# Interface edits in a minibinder against a DUF1508 protein

Target, a DUF1508 domain-containing protein from a Pseudonocardiales bacterium: MVSVARSVHVPAPREPDNGAASWAEVPPPRERGFTWRFMSANNRSLAKSARTSPDLESCMATIRALQDGLGETIGEISRNGCGQWIWRIRLGDEVIATATRSYPREIRARMTCDAFVKLVAETVGSAPVQVMYR

Starting minibinder, 93 residues: RSFAYFAIGPLGSEGVFINDFYPVDEDGEGELSEEEKERRMLRAFKRNYELIKRELEERRRRGELSEEEERAYLISLASFRRAIEELERRLRQ

A model of the two together, with the target as the first chain:
């Protein structure tokens, strides 16, 4: 559960807006929005895309942008309203990745953010992409 | 040190993407040379490539594979193949 702090508020993408209200039109399953997750060999999701991409190719392009610009990324650590810490990766003016969990201590979030960047660097050029439709 | 990959899926598919990569016991990786790390990565990627290929072939036999699903498998296989070829090139030097 992640809450946004009051001071400097960057709106998070709204995920719950696809609610299933009975009066709402429910289209067929959508394949228009794509996200990525960075997975470890232990099936743990370490990071996820900060934004939804409109198609598969643009999603793959965000992965390439992360890999190509990795040395220029900035890890931003913030505290949510529950006293938990989360990190985000910014490239230029855009947040491109975020932690998939929150952490009880700031240093843990920072260490995990740094570990993510290191893992991407160690797999640059050889990091495979697995595409799933379910 | 663990092996890592990117998983792409449609919106709302998080949590259903389970990779049957061999779960790596990360003990001892801190003492491995970069070459040894790359060899372990190569082995893991080859194993995942074969698992994806086997699943594709099984679903083709059952006739339960849409064109979009087949494309996703083929993209995944091509991506793993490219990573494997790059690691093999590095290890030959």
């Amino acid at each position: 559960m992640v809450s946004v702090a009051r001071s400097v508020h960057v709106p998070a993408p709204r995920e719950p807006d696809n609610g299933a209200a009975s009066w709402a039109e429910v289209p067929p399953p959508r394949e228009r929005g794509f996200t990525w997750r960075f997975m470890s060999a232990n099936n743990r999701s370490l990071a996820k895309s900060a934004r939804t991409s409109p198609d598969l190719e643009s999603c793959m392009a965000t992965i390439r942008a992360l890999q190509d610009g990795l040395g220029e990324t900035i890890g931003e650590i913030s505290r949510n309203g529950c006293g938990q810490w989360i990190w985000r990766i910014r490239l230029g003016d855009e947040v491109i990745a975020t932690a998939t969990r929150s952490y009880p201590r700031e240093i843990r979030a920072r260490m995990t953010c740094d570990a993510f960047v290191k893992l991407v660097a160690e797999t640059v050029g050889s990091a495979p992409v697995q595409v799933m439709y379910r | 040190r663990s092996f890592a990959y990117f998983a792409i899926g449609p919106l709302g598919s998080e949590g259903v993407f389970i990779n049957d990569f061999y779960p790596v016991d990360e003990d001892g990786e801190g003492e491995l040379s970069e070459e040894e790390k790359e060899r372990r990565m190569l082995r893991a990627f080859k194993r995942n490539y074969e698992l994806i290929k086997r699943e594709l072939e099984e679903r083709r036999r059952r006739g339960e594979l849409s064109e979009e699903e087949e494309r996703a498998y083929l993209i995944s296989l091509a991506s793993f193949r490219r990573a494997i070829e790059e690691l093999e090139r590095r290890l030959r030097q």

All structures and outcomes were computational predictions, untested by experiment.

The binder's first strand paired with two target strands, around Thr35–Met39 and Val129–Met132, and reached a hydrophobic surface including target Trp36, Phe38 and Ile63. Two binder helices covered target residues 126–133. Each design was built on the template, the best binder up to that point.

## The first strand and the covering helices

In design 1, asparagine in place of Ser2 and tryptophan in place of Phe6 appeared highly beneficial to predicted binding. Trp6 kept phenylalanine's contacts and also reached target Val120, while Asn2 settled against target Leu119. The larger ring may have filled the pocket better, although the edits were not separated. This design became the template.

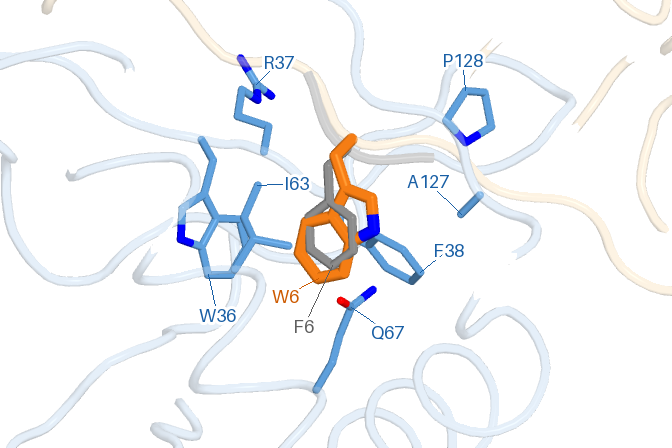
Tryptophan (orange) in place of Phe6 (gray), with target Trp36, Phe38 and Ile63 (blue). In every panel, a dashed line is a polar contact in that particular model; the text counts only contacts that most of the models share.

Taken as a pair, glutamine in place of Ala7 and leucine in place of Val16 (design 2) appeared neutral for modelled binding and were not kept. Gln7 hydrogen-bonded to target Gln130 and traded target Met132 for Met39. Position 16 stayed peripheral.

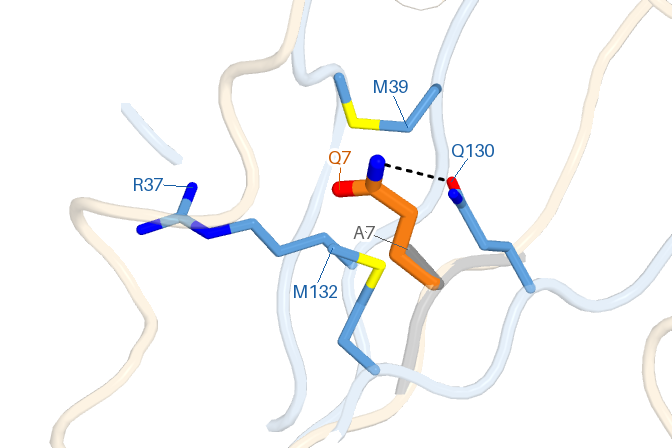
Glutamine in place of Ala7, with target Met39, Gln130 and Met132.

Benchmarked against the template, design 3, with threonine in place of Ile18 and tyrosine in place of Ser76, ranked far lower for predicted binding. Hydrogen bonds from Ser76 to the backbone of target Val129 and from residue 18 to target Asn43 disappeared, and the binder shifted. The ring was possibly too bulky for serine's space.

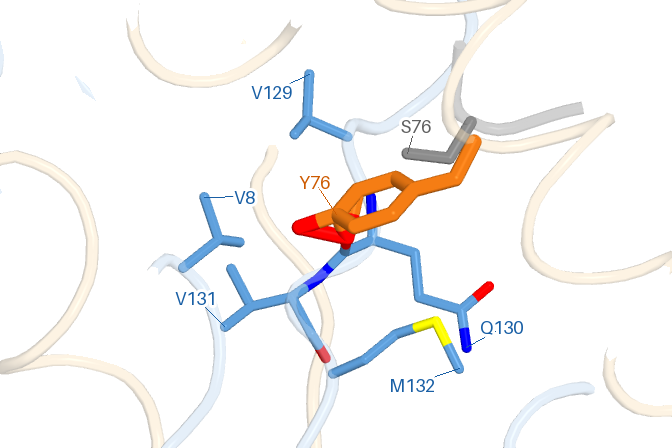
Tyrosine in place of Ser76, with target Val8, Val129 and Val131, the old binder overlaid on the new pose.

Design 4 evaluated glutamate in place of Ala7 and methionine in place of Ser79, giving a much looser predicted binder. Glu7 gained a salt bridge to target Arg37, but Met79 lost serine's hydrogen bond to the backbone of target Val129, which may have mattered more.

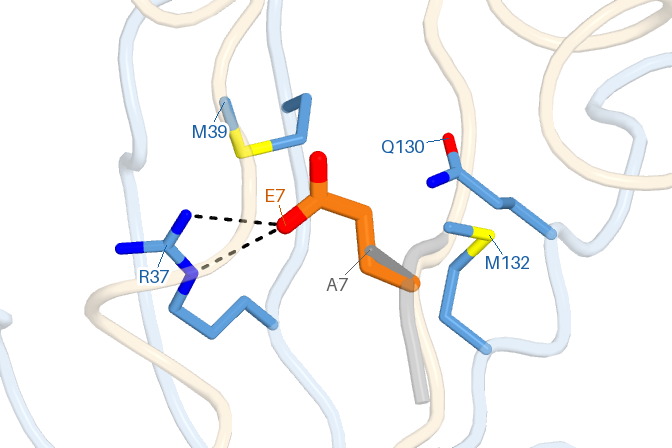
Glutamate in place of Ala7, with target Arg37 and Met39.

Design 5, with asparagine in place of Trp6 and methionine in place of Val16, was classed as reducing computed affinity. Of tryptophan's packing partners, Asn6 retained only target Ile63; its backbone bond to target Gln130 was also lost, and the binder moved. A small amide probably suited this nonpolar pocket poorly. Met16 only grazed the target.

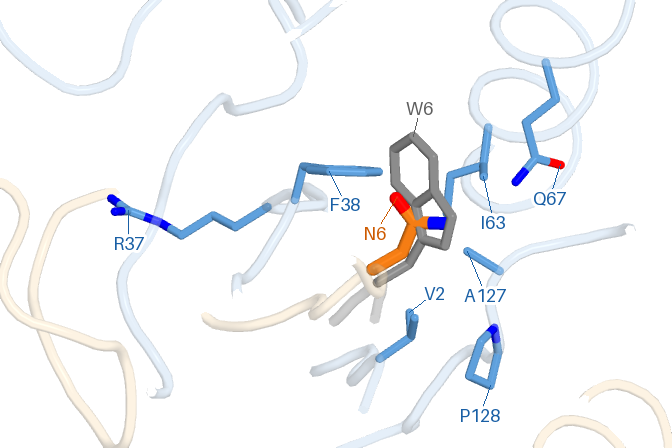
Asparagine in place of Trp6, with target Phe38, Ile63 and Pro128.

For methionine in place of Phe45 and proline in place of Ile75 (design 6), the predicted effect was very unfavorable. Phe45 had rested on target Pro128 and Ile75 on target Met60. Proline may have disrupted the second helix, but no reliable complex was obtained to show this.

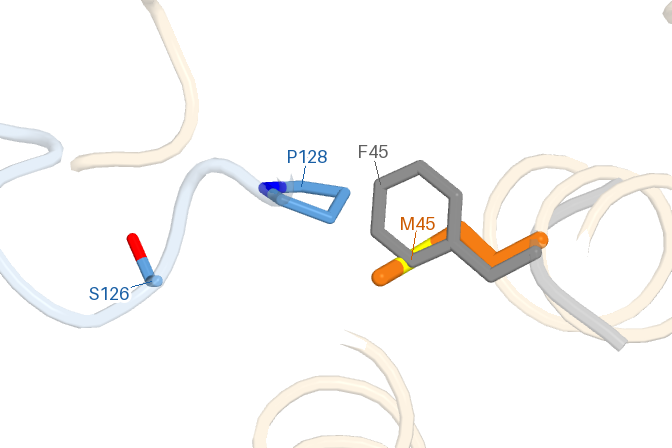
Methionine in place of Phe45, overlaid on the template's pose, with target Ser126 and Pro128.

In design 7, isoleucine in place of Trp6 and glutamine in place of Ala72 appeared highly detrimental to predicted binding. Ile6 no longer reached target Trp36, Leu66, Val120 or Val129. A new hydrogen bond from Gln72 to target Tyr133 apparently did not compensate.

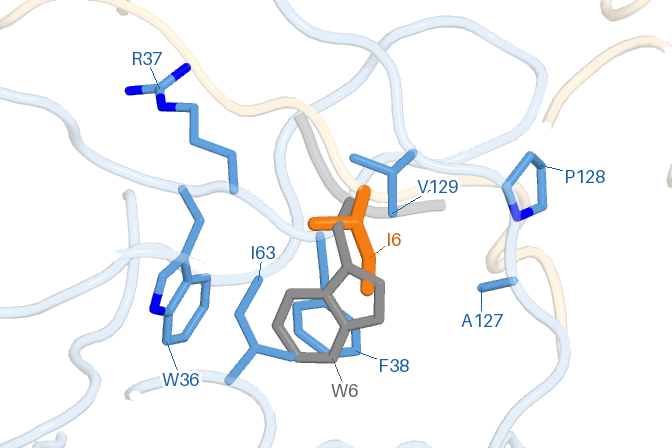
Isoleucine in place of Trp6, with target Trp36, Phe38 and Ile63.

Taken together, phenylalanine in place of Tyr5 and arginine in place of Glu64 (design 8) appeared to disfavor modelled binding strongly. Phe5 preserved the ring's packing but lost the hydrogen bond to target Asn43, and the pose changed. Position 64 made no lasting contact in either form, so the missing hydroxyl was the likelier cause.

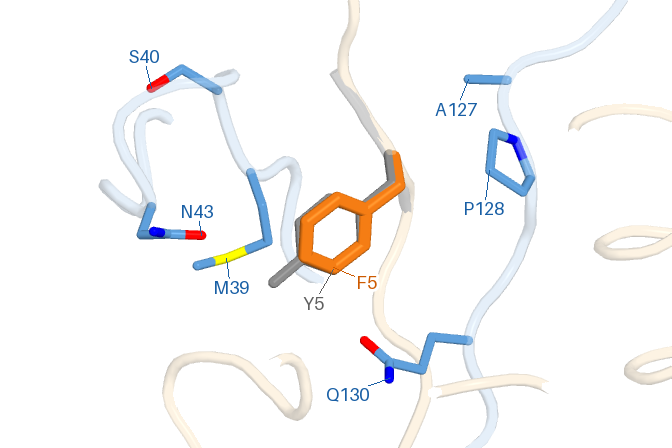
Phenylalanine in place of Tyr5, with target Met39, Asn43 and Pro128.

## The loops and the second helix

Against the template, design 9, with aspartate in place of Phe3 and alanine in place of Phe21, ranked lower for predicted binding. Asp3 kept the backbone bond to target Ala41, and Phe21 had only brushed the target, so direct contacts explained little. Elsewhere, binder Phe17 lost contact with target Met39.

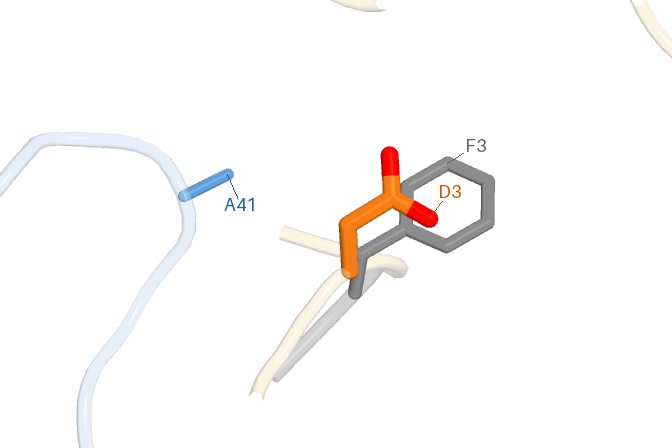
Aspartate in place of Phe3, with target Ala41.

Design 10 evaluated leucine in place of Arg1 and aspartate in place of Glu68, and was predicted to bind about as tightly as the template, which was retained. Arg1's hydrogen bond to target Ser126 went, as did Glu68's close approach to the like-charged target Asp55. These changes may have cancelled, or both been minor.

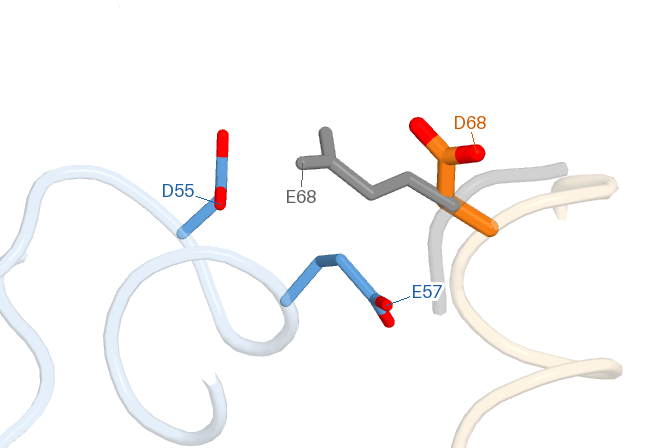
Aspartate in place of Glu68, with target Asp55 and Glu57.

Design 11, with isoleucine in place of Ser76 and histidine in place of Arg82, was classed as sharply reducing computed affinity. The binder could not be placed reliably. Arg82 had made no persistent contact, so the result suggested, like design 3, that position 76 needed its small hydroxyl side chain beside target Val129.

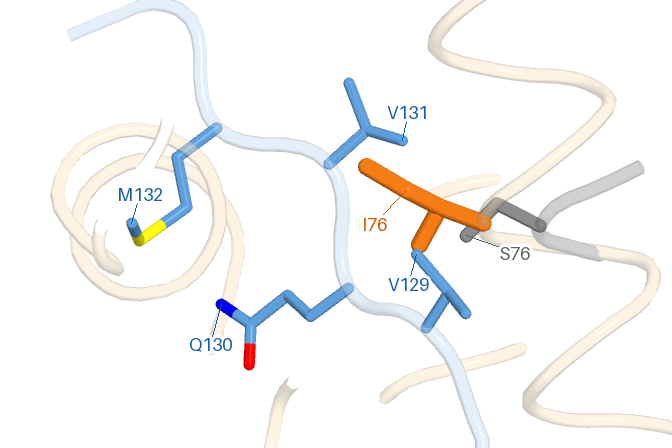
Isoleucine in place of Ser76, overlaid on the template's pose, with target Val129 and Val131.

## Along the first strand and its flanks

For glutamine in place of Ala7 and glutamate in place of Leu11 (design 12), the predicted effect was favorable, and both entered the template. Gln7 again hydrogen-bonded to target Gln130, while Glu11 added contacts with target Arg32 and Thr35. Because design 2 had also carried Gln7 without benefit, a polar residue at this polar edge was the more plausible contributor.

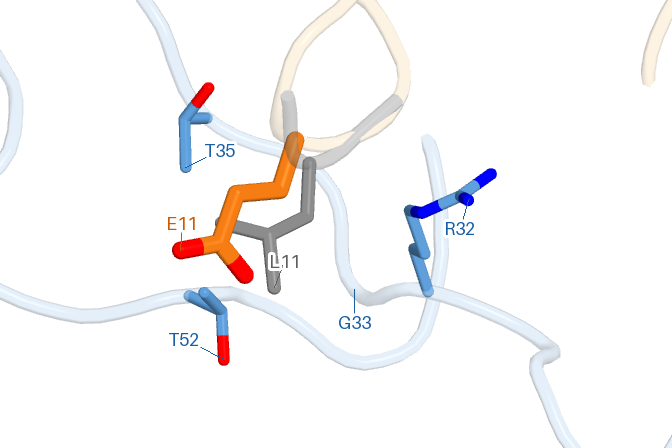
Glutamate in place of Leu11, with target Arg32, Thr35 and Thr52.

In design 13, serine in place of Ala4 and phenylalanine in place of Trp6 appeared very harmful to predicted binding. Position 4 lost target Leu119 and position 6 lost target Val120, suggesting that nonpolar contact with that target helix mattered.

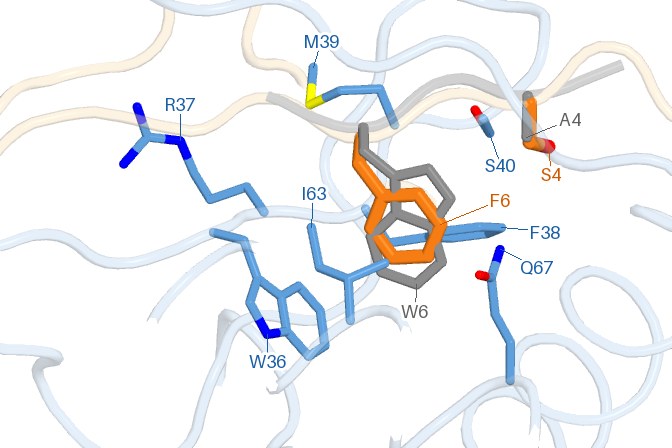
Serine in place of Ala4 and phenylalanine in place of Trp6, with target Trp36, Phe38 and Ile63.

Taken jointly, alanine in place of Gln7 and asparagine in place of Glu11 (design 14) appeared neutral for modelled binding, leaving the template unchanged. Ala7 gave up the hydrogen bond to target Gln130, while Asn11 exchanged glutamate's packing for a bond to the backbone of target Glu31. Neither Gln7 nor a charge at position 11 seemed essential.

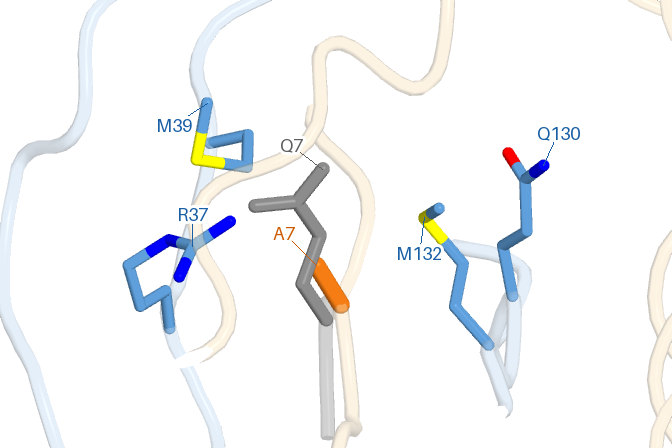
Alanine in place of Gln7, with target Met39, Gln130 and Met132.

Compared with the template, design 15, with phenylalanine in place of Ala4 and arginine in place of Lys53, ranked higher for predicted binding, and both edits were carried forward. Phe4 kept target Phe38 and Leu119 and added Ser40, Leu46 and Thr123. Position 53 formed no stable contact, so wider coverage of this largely nonpolar patch probably explained the gain.

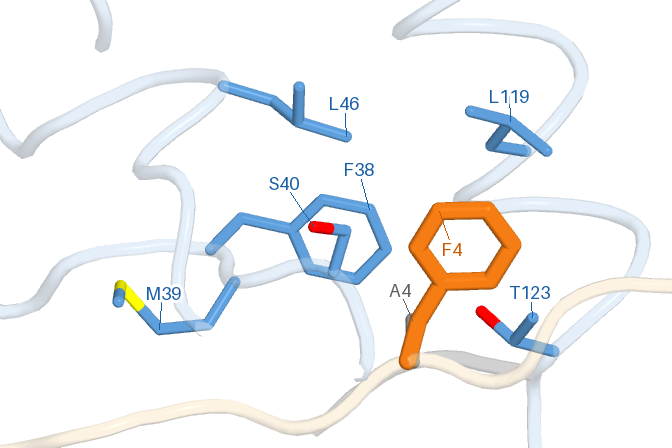
Phenylalanine in place of Ala4, with target Phe38, Leu46, Leu119 and Thr123.

Design 16 evaluated methionine in place of Trp6 and tyrosine in place of Val16, yielding a much weaker predicted binder. Met6 lost target Leu66, Val120 and Ala127, while Tyr16 moved from target Met132 to Gln130 and Arg134. A flexible hydrophobic chain seemed a poor substitute for the broad indole ring.

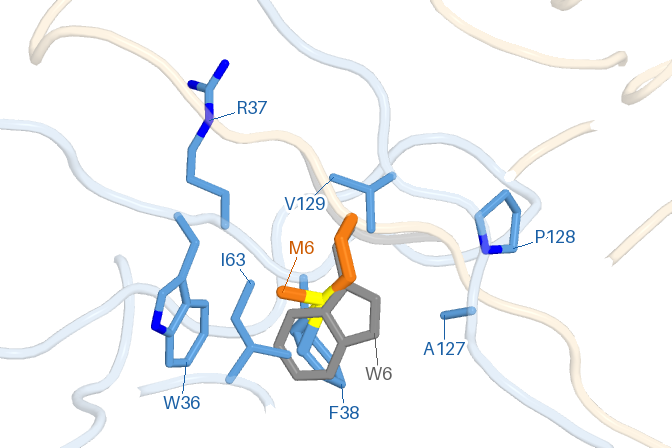
Methionine in place of Trp6, with target Trp36, Phe38 and Ala127.

Design 17, with methionine in place of Ile8 and valine in place of Ile75, was classed as lowering computed affinity. Both positions kept their partners and gained target Leu56, although binder Trp6 lost target Leu66. The contacts gave no clear explanation.

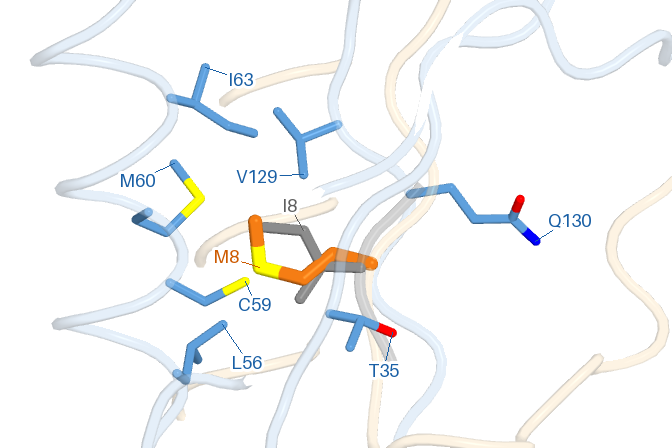
Methionine in place of Ile8, with target Leu56, Cys59, Met60 and Ile63.

## The whole interface

Design 15 was the best overall and was predicted to bind far better than the start. Its retained edits were Asn2, Phe4, Trp6, Gln7, Glu11 and Arg53.

Final sequence: RNFFYWQIGPEGSEGVFINDFYPVDEDGEGELSEEEKERRMLRAFKRNYELIRRELEERRRRGELSEEEERAYLISLASFRRAIEELERRLRQ

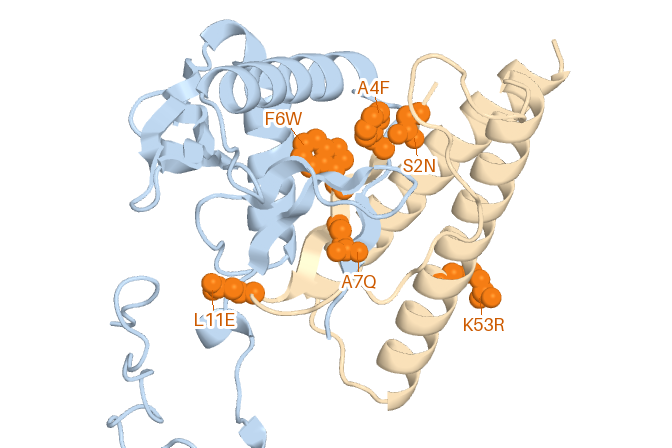
The final complex, with the target pale blue, the binder pale orange and side chains differing from the start as orange spheres.

The predictions favored a binder strand paired with both target strands and anchored by large nonpolar side chains: phenylalanine at 4 against target Phe38 and Leu119, tryptophan at 6 reaching target Val120, and isoleucine at 8 beside target Met60 and Ile63. They also favored tyrosine at 5, bonded to target Asn43, and serines at 76 and 79, bonded to the backbone of target Val129. Position 11 seemed to suit a polar residue, and position 7 accepted alanine or glutamine.

Because edits came in pairs, these assignments remained inferences. Within that limit, the predictions argued against shrinking Trp6, removing the hydroxyl of Tyr5, putting bulky residues at 76 or 79, and introducing proline into the second helix.